Side-chain recognition between a minibinder and a DegV family protein

The target was a DegV family protein from Eisenbergiella porci, possibly a single domain of it. Its site comprised largely hydrophobic strands with neighboring helices and loops. An 87-residue minibinder paired its own strand with the target's strands and laid three helices alongside. All structures and effects were determined by computation, not by experiment.

Target sequence: MVVGSALNLKPILSVRYGEVRVAGLARGQKSAWDKVLKTIEKDGGMDKTRGYNIGFTGKKECVSGFEAFIKEHFDAEYKKTVPVGSVIGVHVGPGANAVAVFLN

Starting binder, the initial lead: SEEEEEAEAARLGRATMREAREMGPRGQVLLAMPPRVAVYFLRALGAPARRARRELRALLAEALEEGVEFDEEVLEFLAEEDEEEEQ

A model of the two together, with the target as the first chain:
Amino acid sequence: MVVGSALNLKPILSVRYGEVRVAGLARGQKSAWDKVLKTIEKDGGMDKTRGYNIGFTGKKECVSGFEAFIKEHFDAEYKKTVPVGSVIGVHVGPGANAVAVFLN
Amino acid sequence: SEEEEEAEAARLGRATMREAREMGPRGQVLLAMPPRVAVYFLRALGAPARRARRELRALLAEALEEGVEFDEEVLEFLAEEDEEEEQ
Repeated sequence: MVVGSALNLKPILSVRYGEVRVAGLARGQKSAWDKVLKTIEKDGGMDKTRGYNIGFTGKKECVSGFEAFIKEHFDAEYKKTVPVGSVIGVHVGPGANAVAVFLN
Repeated sequence: SEEEEEAEAARLGRATMREAREMGPRGQVLLAMPPRVAVYFLRALGAPARRARRELRALLAEALEEGVEFDEEVLEFLAEEDEEEEQ
């Protein structure tokens, strides 16, 4: 199915104070999660003393793999996993996964 | 629906910008999302995301040349001209 190759693409976005960037384009979920980690390291590495939050859109079950991956690879205090955005939730297919960190 | 997906992506964009501002200069939010969601996300952010929209368009255009097929919303985004950045 031709649409399937586009469904495997994952833009990686980086939002910082005053700056929005595209960190890259990954193929597949695990490759995308890897690029999230690599982008954090490229940008200075995570400040392990300040912990981190995980965010998602769509169904919470869709973020569980991301949560496990992040918790395994971040040596810092996990704080919480929350839906990002409004109380008015929208249920669509695979949604966004996000992590918020403080950089060194 | 597409309208609901667009609204959720726009909300995510605004919430993410707010979060990053509240975290201060050392804060970073990293997100992974489908291409159509990224288009909606970046459109909702207006001028602050102008550079990111250009970056996304370049990356998706390369994928299109390599044979990836995109939905109409992403194709329309690819057909838009890049916005001029300030000096």

The first step, p.Ala38Arg, replaced a second-helix alanine resting on target Pro11. The predicted effect was strongly unfavorable. Arginine still touched Pro11, but contacts with target Ala6, Val15 and Ala100 disappeared elsewhere, suggesting that a long, charged side chain disturbed this close fit.

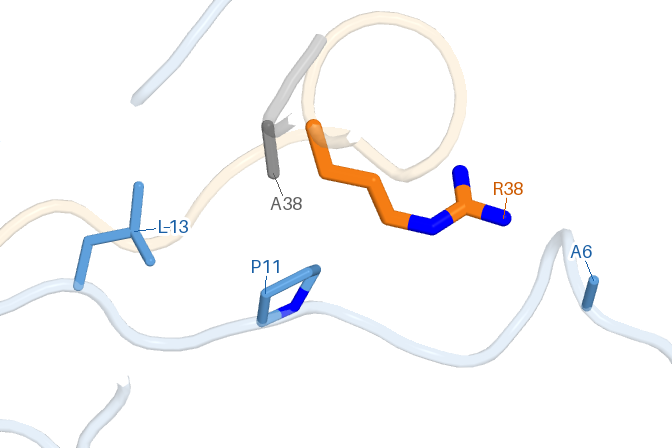
p.Ala38Arg near target Ala6, Pro11 and Leu13, with the old side chain gray, the new one orange and target residues blue. Throughout, dashed lines are the polar contacts of just the one model drawn; some don't hold up in repeat predictions, and the text doesn't count them.

Next came p.Met17Leu/p.Ala63Pro/p.Asp71Glu. Binder Met17 had packed against target Val20, Ala63 had grazed target Leu9 and Leu25, and Asp71 had no steady partner. This binder outperformed the current lead in predicted binding and replaced it. Pro63 settled against both leucines, while Leu17 made only glancing contact and Glu71 none that lasted. The proline's nonpolar ring may have helped, but no edit was isolated.

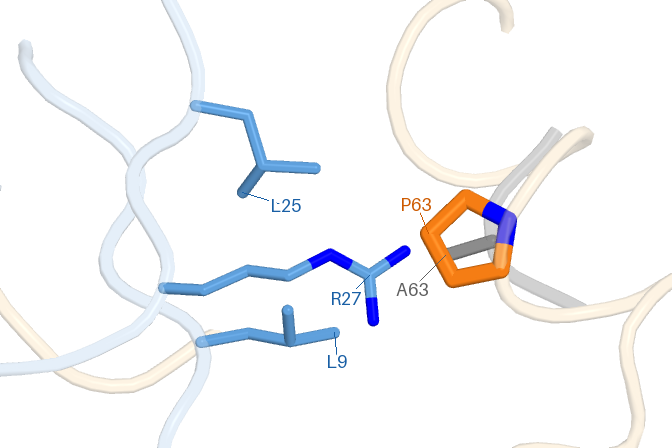
p.Ala63Pro beside target Leu9, Leu25 and Arg27.

In p.Arg11Gln/p.Leu17Lys/p.Gln28Asn, the first two residues had only brushed the target, whereas binder strand residue Gln28 had hydrogen-bonded to target Ser14 and Asp43. Predicted affinity was about the same, and the lead stayed. Gln11 and Lys17 remained marginal. The shorter Asn28 kept Ser14 and exchanged Asp43 for the target's Val15 backbone, perhaps an even trade.

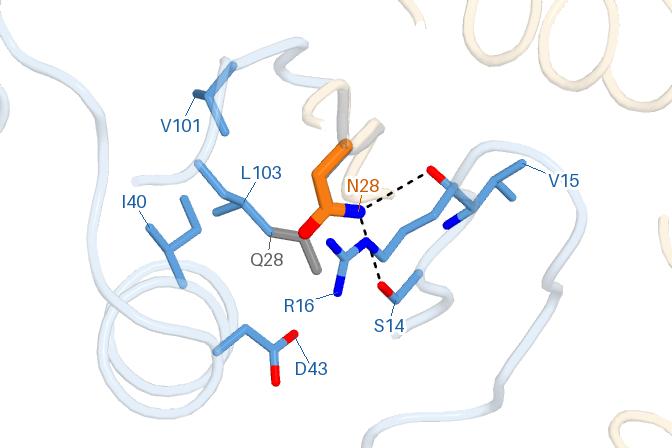
p.Gln28Asn among target Ser14, Val15, Arg16 and Asp43.

The edit p.Gln28Asp changed the same link to target Ser14 and Asp43. Its computed effect was unfavorable. Aspartate retained the Ser14 bond but placed a negative charge near Asp43, probably turning an attraction into a repulsion.

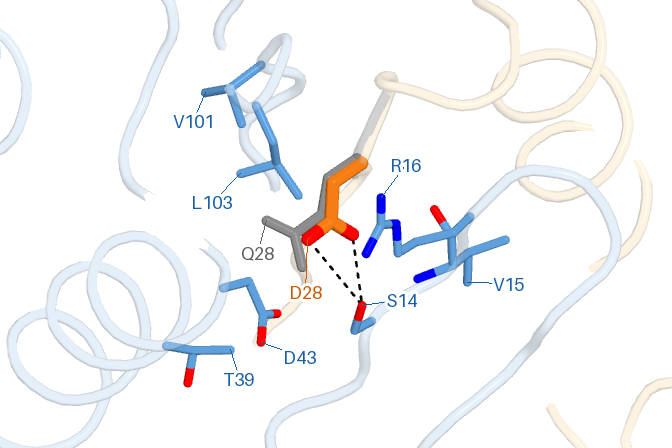
p.Gln28Asp with target Ser14, Arg16 and Asp43.

With p.Gln28Glu, that hydrogen-bonding amide became an acid of equal length. The variant roughly matched the current lead in modelled binding and was not adopted. Glutamate also lay near target Asp43, but formed a salt bridge with target Arg21 that aspartate had not, plausibly offsetting the repulsion.

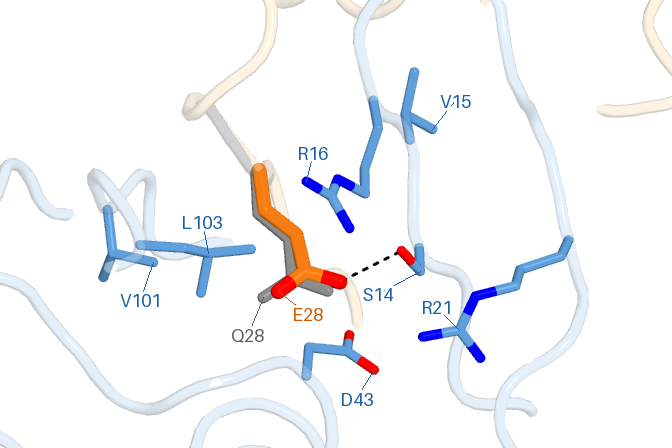
p.Gln28Glu with target Ser14, Arg21 and Asp43.

The step p.Met33Trp/p.Leu45Lys/p.Glu69Lys replaced residues that had packed against target Leu13 and Ala96, Val20, and Val2, respectively. Expected affinity fell sharply. The complex could not be modelled reliably, so new contacts were unknown. A bulky ring in the binder's strand or a charge against target Val20 might have been responsible.

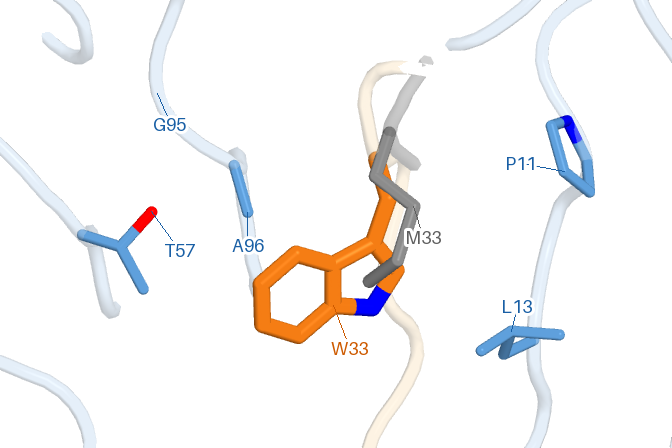
p.Met33Trp near target Pro11, Leu13 and Ala96.

In p.Gln28Arg/p.Ala52Gly/p.Val68Asp, binder Gln28 had bonded to target Ser14 and Asp43, third-helix Ala52 had touched target Val20 and Arg21, and Val68 had touched target Ala6. The combination was predicted to be unfavorable. Arg28 lost those side-chain bonds and approached the like-charged target Arg16, while Gly52 traded packing for a backbone bond. Asp68 gained a salt bridge to target Arg27, apparently too little compensation.

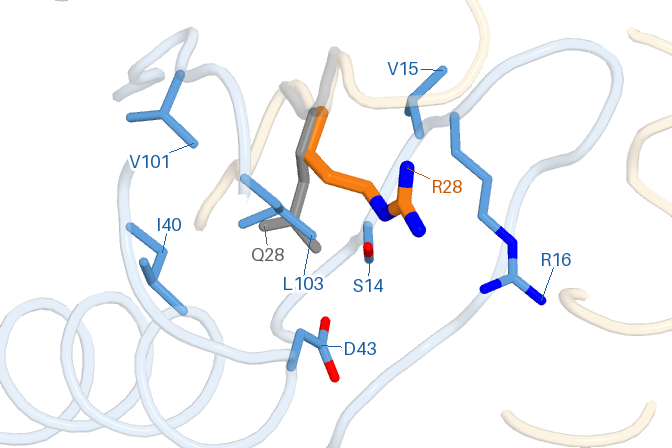
p.Gln28Arg near target Ser14, Arg16 and Asp43.

The edit p.Leu42Tyr enlarged a second-helix residue lying on target Leu13. This binder underperformed the current lead in predicted binding. Tyrosine additionally reached target Val20 and Val22, so contacts alone did not explain the loss; its polar hydroxyl may have suited that hydrophobic patch poorly.

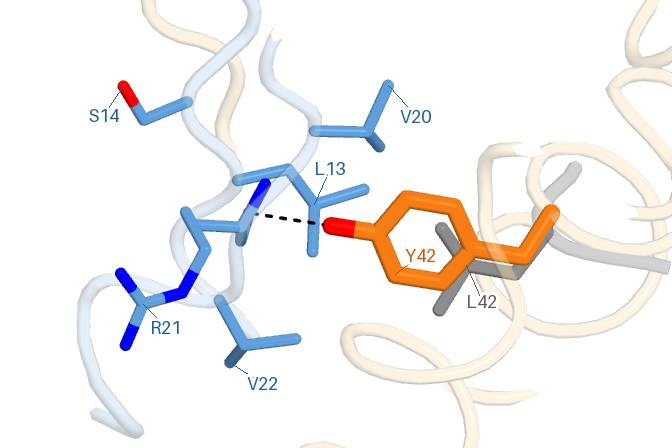
p.Leu42Tyr against target Leu13, Val20 and Val22.

With p.Ala52Val, the small residue facing target Val20 and Arg21 became branched. Computed affinity diminished. Valine kept both partners, but nearby binder Ala49 lost target Val20, as though the added bulk held the surfaces apart.

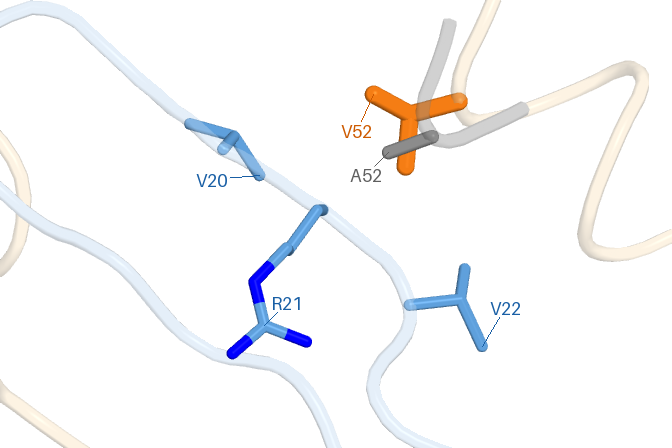
p.Ala52Val facing target Val20, Arg21 and Val22.

The edit p.Leu30Phe altered a strand residue nestled among target Ser14, Val36, Thr39 and Ile40. The prediction was unfavorable. Phenylalanine kept these partners, but binder Gln28 lost target Asp43 and binder Leu31 lost its packing on target Leu13. The ring probably strained the neighboring strand positions.

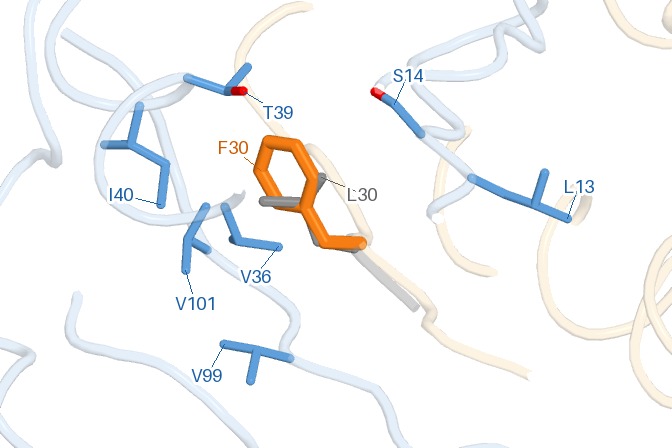
p.Leu30Phe among target Ser14, Val36, Thr39 and Ile40.

In p.Leu12Ile/p.Pro25Glu/p.Pro63Ser, the old residues had contacted target Val84, Arg16 and Tyr17, and Leu9 and Leu25, respectively. The variant fell short of the current lead in modelled binding. Ile12 added target Thr57 and Glu25 preserved its partners, but Ser63 only skimmed the leucines. Lost packing there, or the flexibility of removing two prolines, could have contributed.

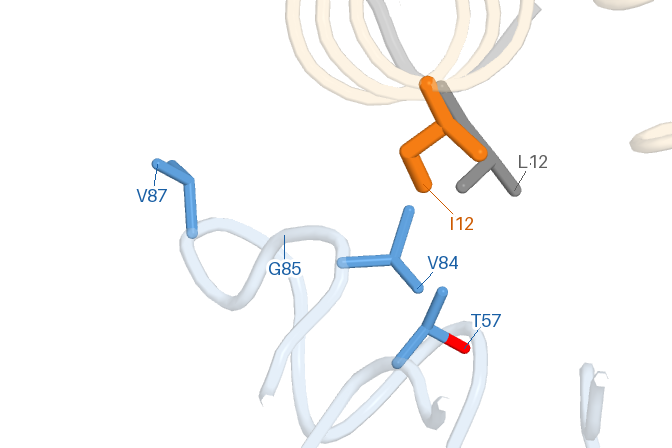
p.Leu12Ile beside target Thr57 and Val84.

The step p.Leu31Phe/p.Ala52Ser/p.Phe70Met changed residues packed against target Leu13 and Ala98, Val20 and Arg21, and Ala6 and Leu9, respectively. Expected affinity declined. Phe31 shifted from target Leu13 to Val15, Ser52 exchanged packing for a hydrogen bond to the target's Val20 backbone, and Met70 hardly reached Leu9. Each surrendered nonpolar contact, so any could have mattered.

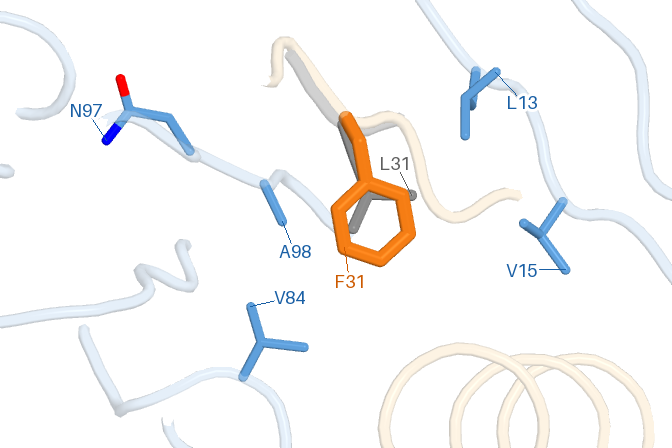
p.Leu31Phe near target Leu13, Val15 and Ala98.

In p.Leu12Trp/p.Val29Phe/p.Ala32Asn, binder Leu12 had touched target Val84, Val29 had touched target Ala100, and binder Ala32 had offered only a backbone bond to target Asn97. There was essentially no predicted effect, and the lead stayed. Trp12 added target Thr57 and Ala96, Phe29 kept its partners, and Asn32 touched target Ala32 and gained a further bond to Asn97. The contacts did not explain why nothing improved.

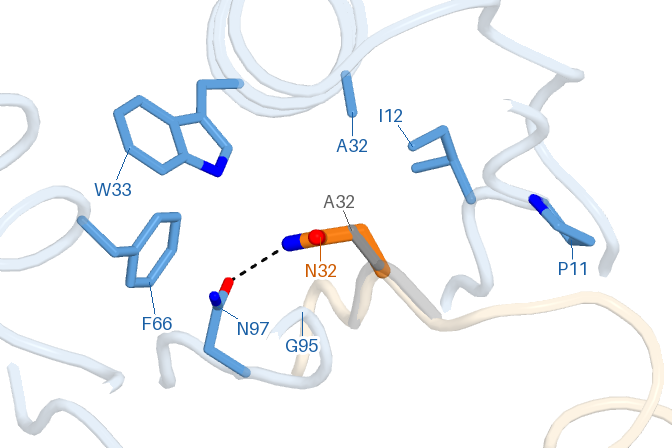
p.Ala32Asn near target Ala32, Trp33 and Asn97.

The edit p.Arg26Leu replaced a loop residue hydrogen-bonded to the backbone of target Leu103 and Asn104. This binder fell far below the current lead in predicted binding. No trustworthy arrangement emerged, leaving the cause uncertain, though arginine may have helped anchor the loop leading into the binder's strand.

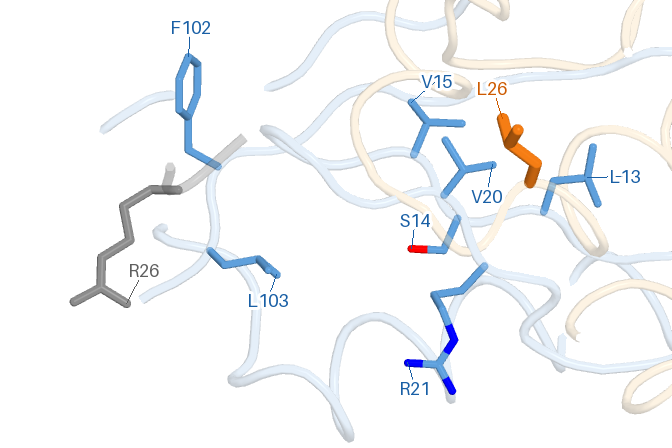
p.Arg26Leu laid onto the earlier design's pose, near target Phe102 and Leu103.

With p.Ala32Ile, the strand alanine whose backbone bonded to target Asn97 was changed alone. Computed affinity improved, and the variant became the current lead. Isoleucine kept that bond and packed against target Lys10, Ala32, Trp33, Val36 and Phe66. It apparently filled a largely hydrophobic pocket that alanine and asparagine had left underused, and its branched shape also suits strands.

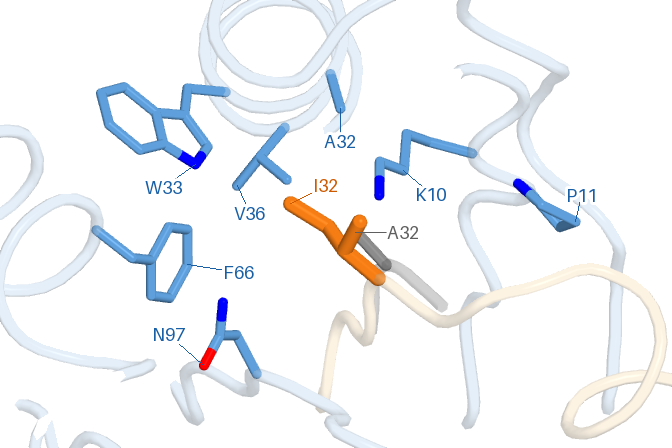
p.Ala32Ile among target Lys10, Ala32, Trp33, Val36 and Phe66.

The step p.Ile32Pro/p.Val39Thr/p.Pro63Ala changed that pocket residue, a valine without steady target contact, and the proline on target Leu9 and Leu25. The predicted effect was strongly unfavorable. Pro32 lost most pocket contacts and the backbone bond to target Asn97, Thr39 found no partner, and Ala63 merely grazed the leucines. Proline lacks a backbone amide hydrogen, making disrupted strand pairing a likely, though unproven, cause.

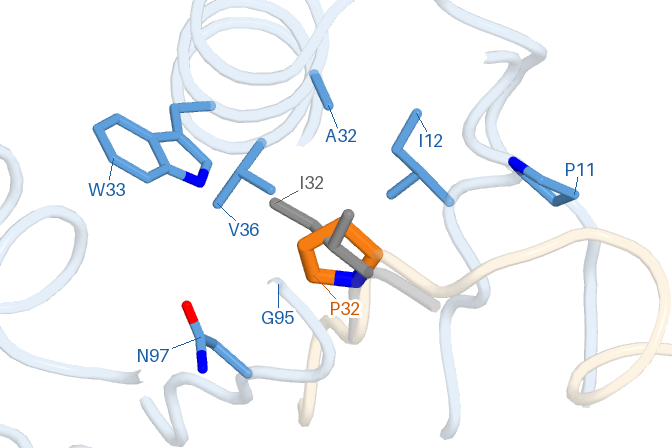
p.Ile32Pro near target Trp33, Val36 and Asn97.

The edit p.Arg21Glu reversed the charge of a first-helix residue that scarcely met target Tyr17. The variant about equalled the current lead in modelled binding and was not retained. Glutamate packed against Tyr17, but charge seemed to matter little at this peripheral position.

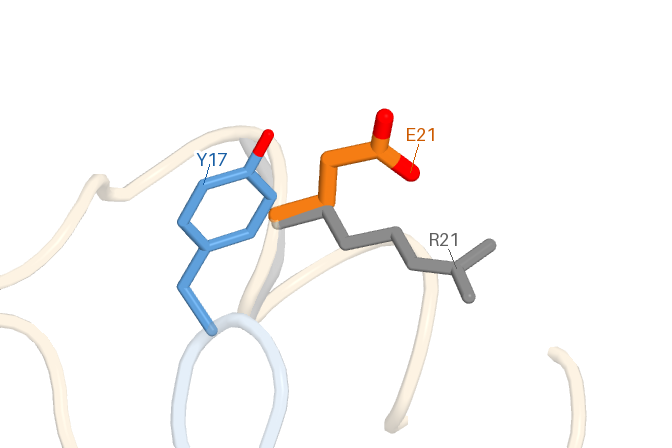
p.Arg21Glu beside target Tyr17.

The best design overall carried p.Met17Leu/p.Ala32Ile/p.Ala63Pro/p.Asp71Glu. Its interface was modelled confidently, and it was predicted to bind far better than the starting binder.

Final binder: SEEEEEAEAARLGRATLREAREMGPRGQVLLIMPPRVAVYFLRALGAPARRARRELRALLAEPLEEGVEFEEEVLEFLAEEDEEEEQ

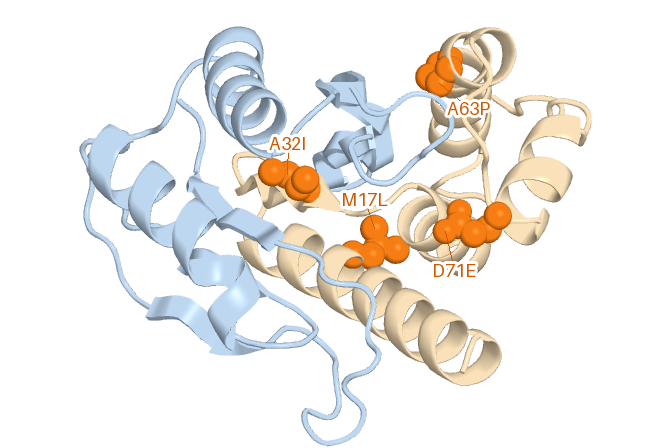
The final complex, with the target pale blue, the binder pale orange and side chains differing from the start as orange spheres.

For this target, the predictions favored an unbroken binder strand from position 28 to 33, paired through its backbone with the target on both sides. They favored leucine over phenylalanine at 30 and, most clearly, isoleucine at 32 in the pocket by target Trp33 and Phe66. Glutamine suited 28, with glutamate and apparently asparagine tolerated. Arginine at 26 was worth preserving.

Around that strand, the predictions favored small alanines at binder positions 38 and 52, facing target Pro11 and Val20, and leucine at 42 against target Leu13. Evidence for Leu31, Met33, Leu45, Pro63 and Phe70 on the binder's nonpolar face came only from combined edits. The changes to avoid were extra bulk at already snug positions, aspartate at 28 beside target Asp43, and probably proline within the paired strand.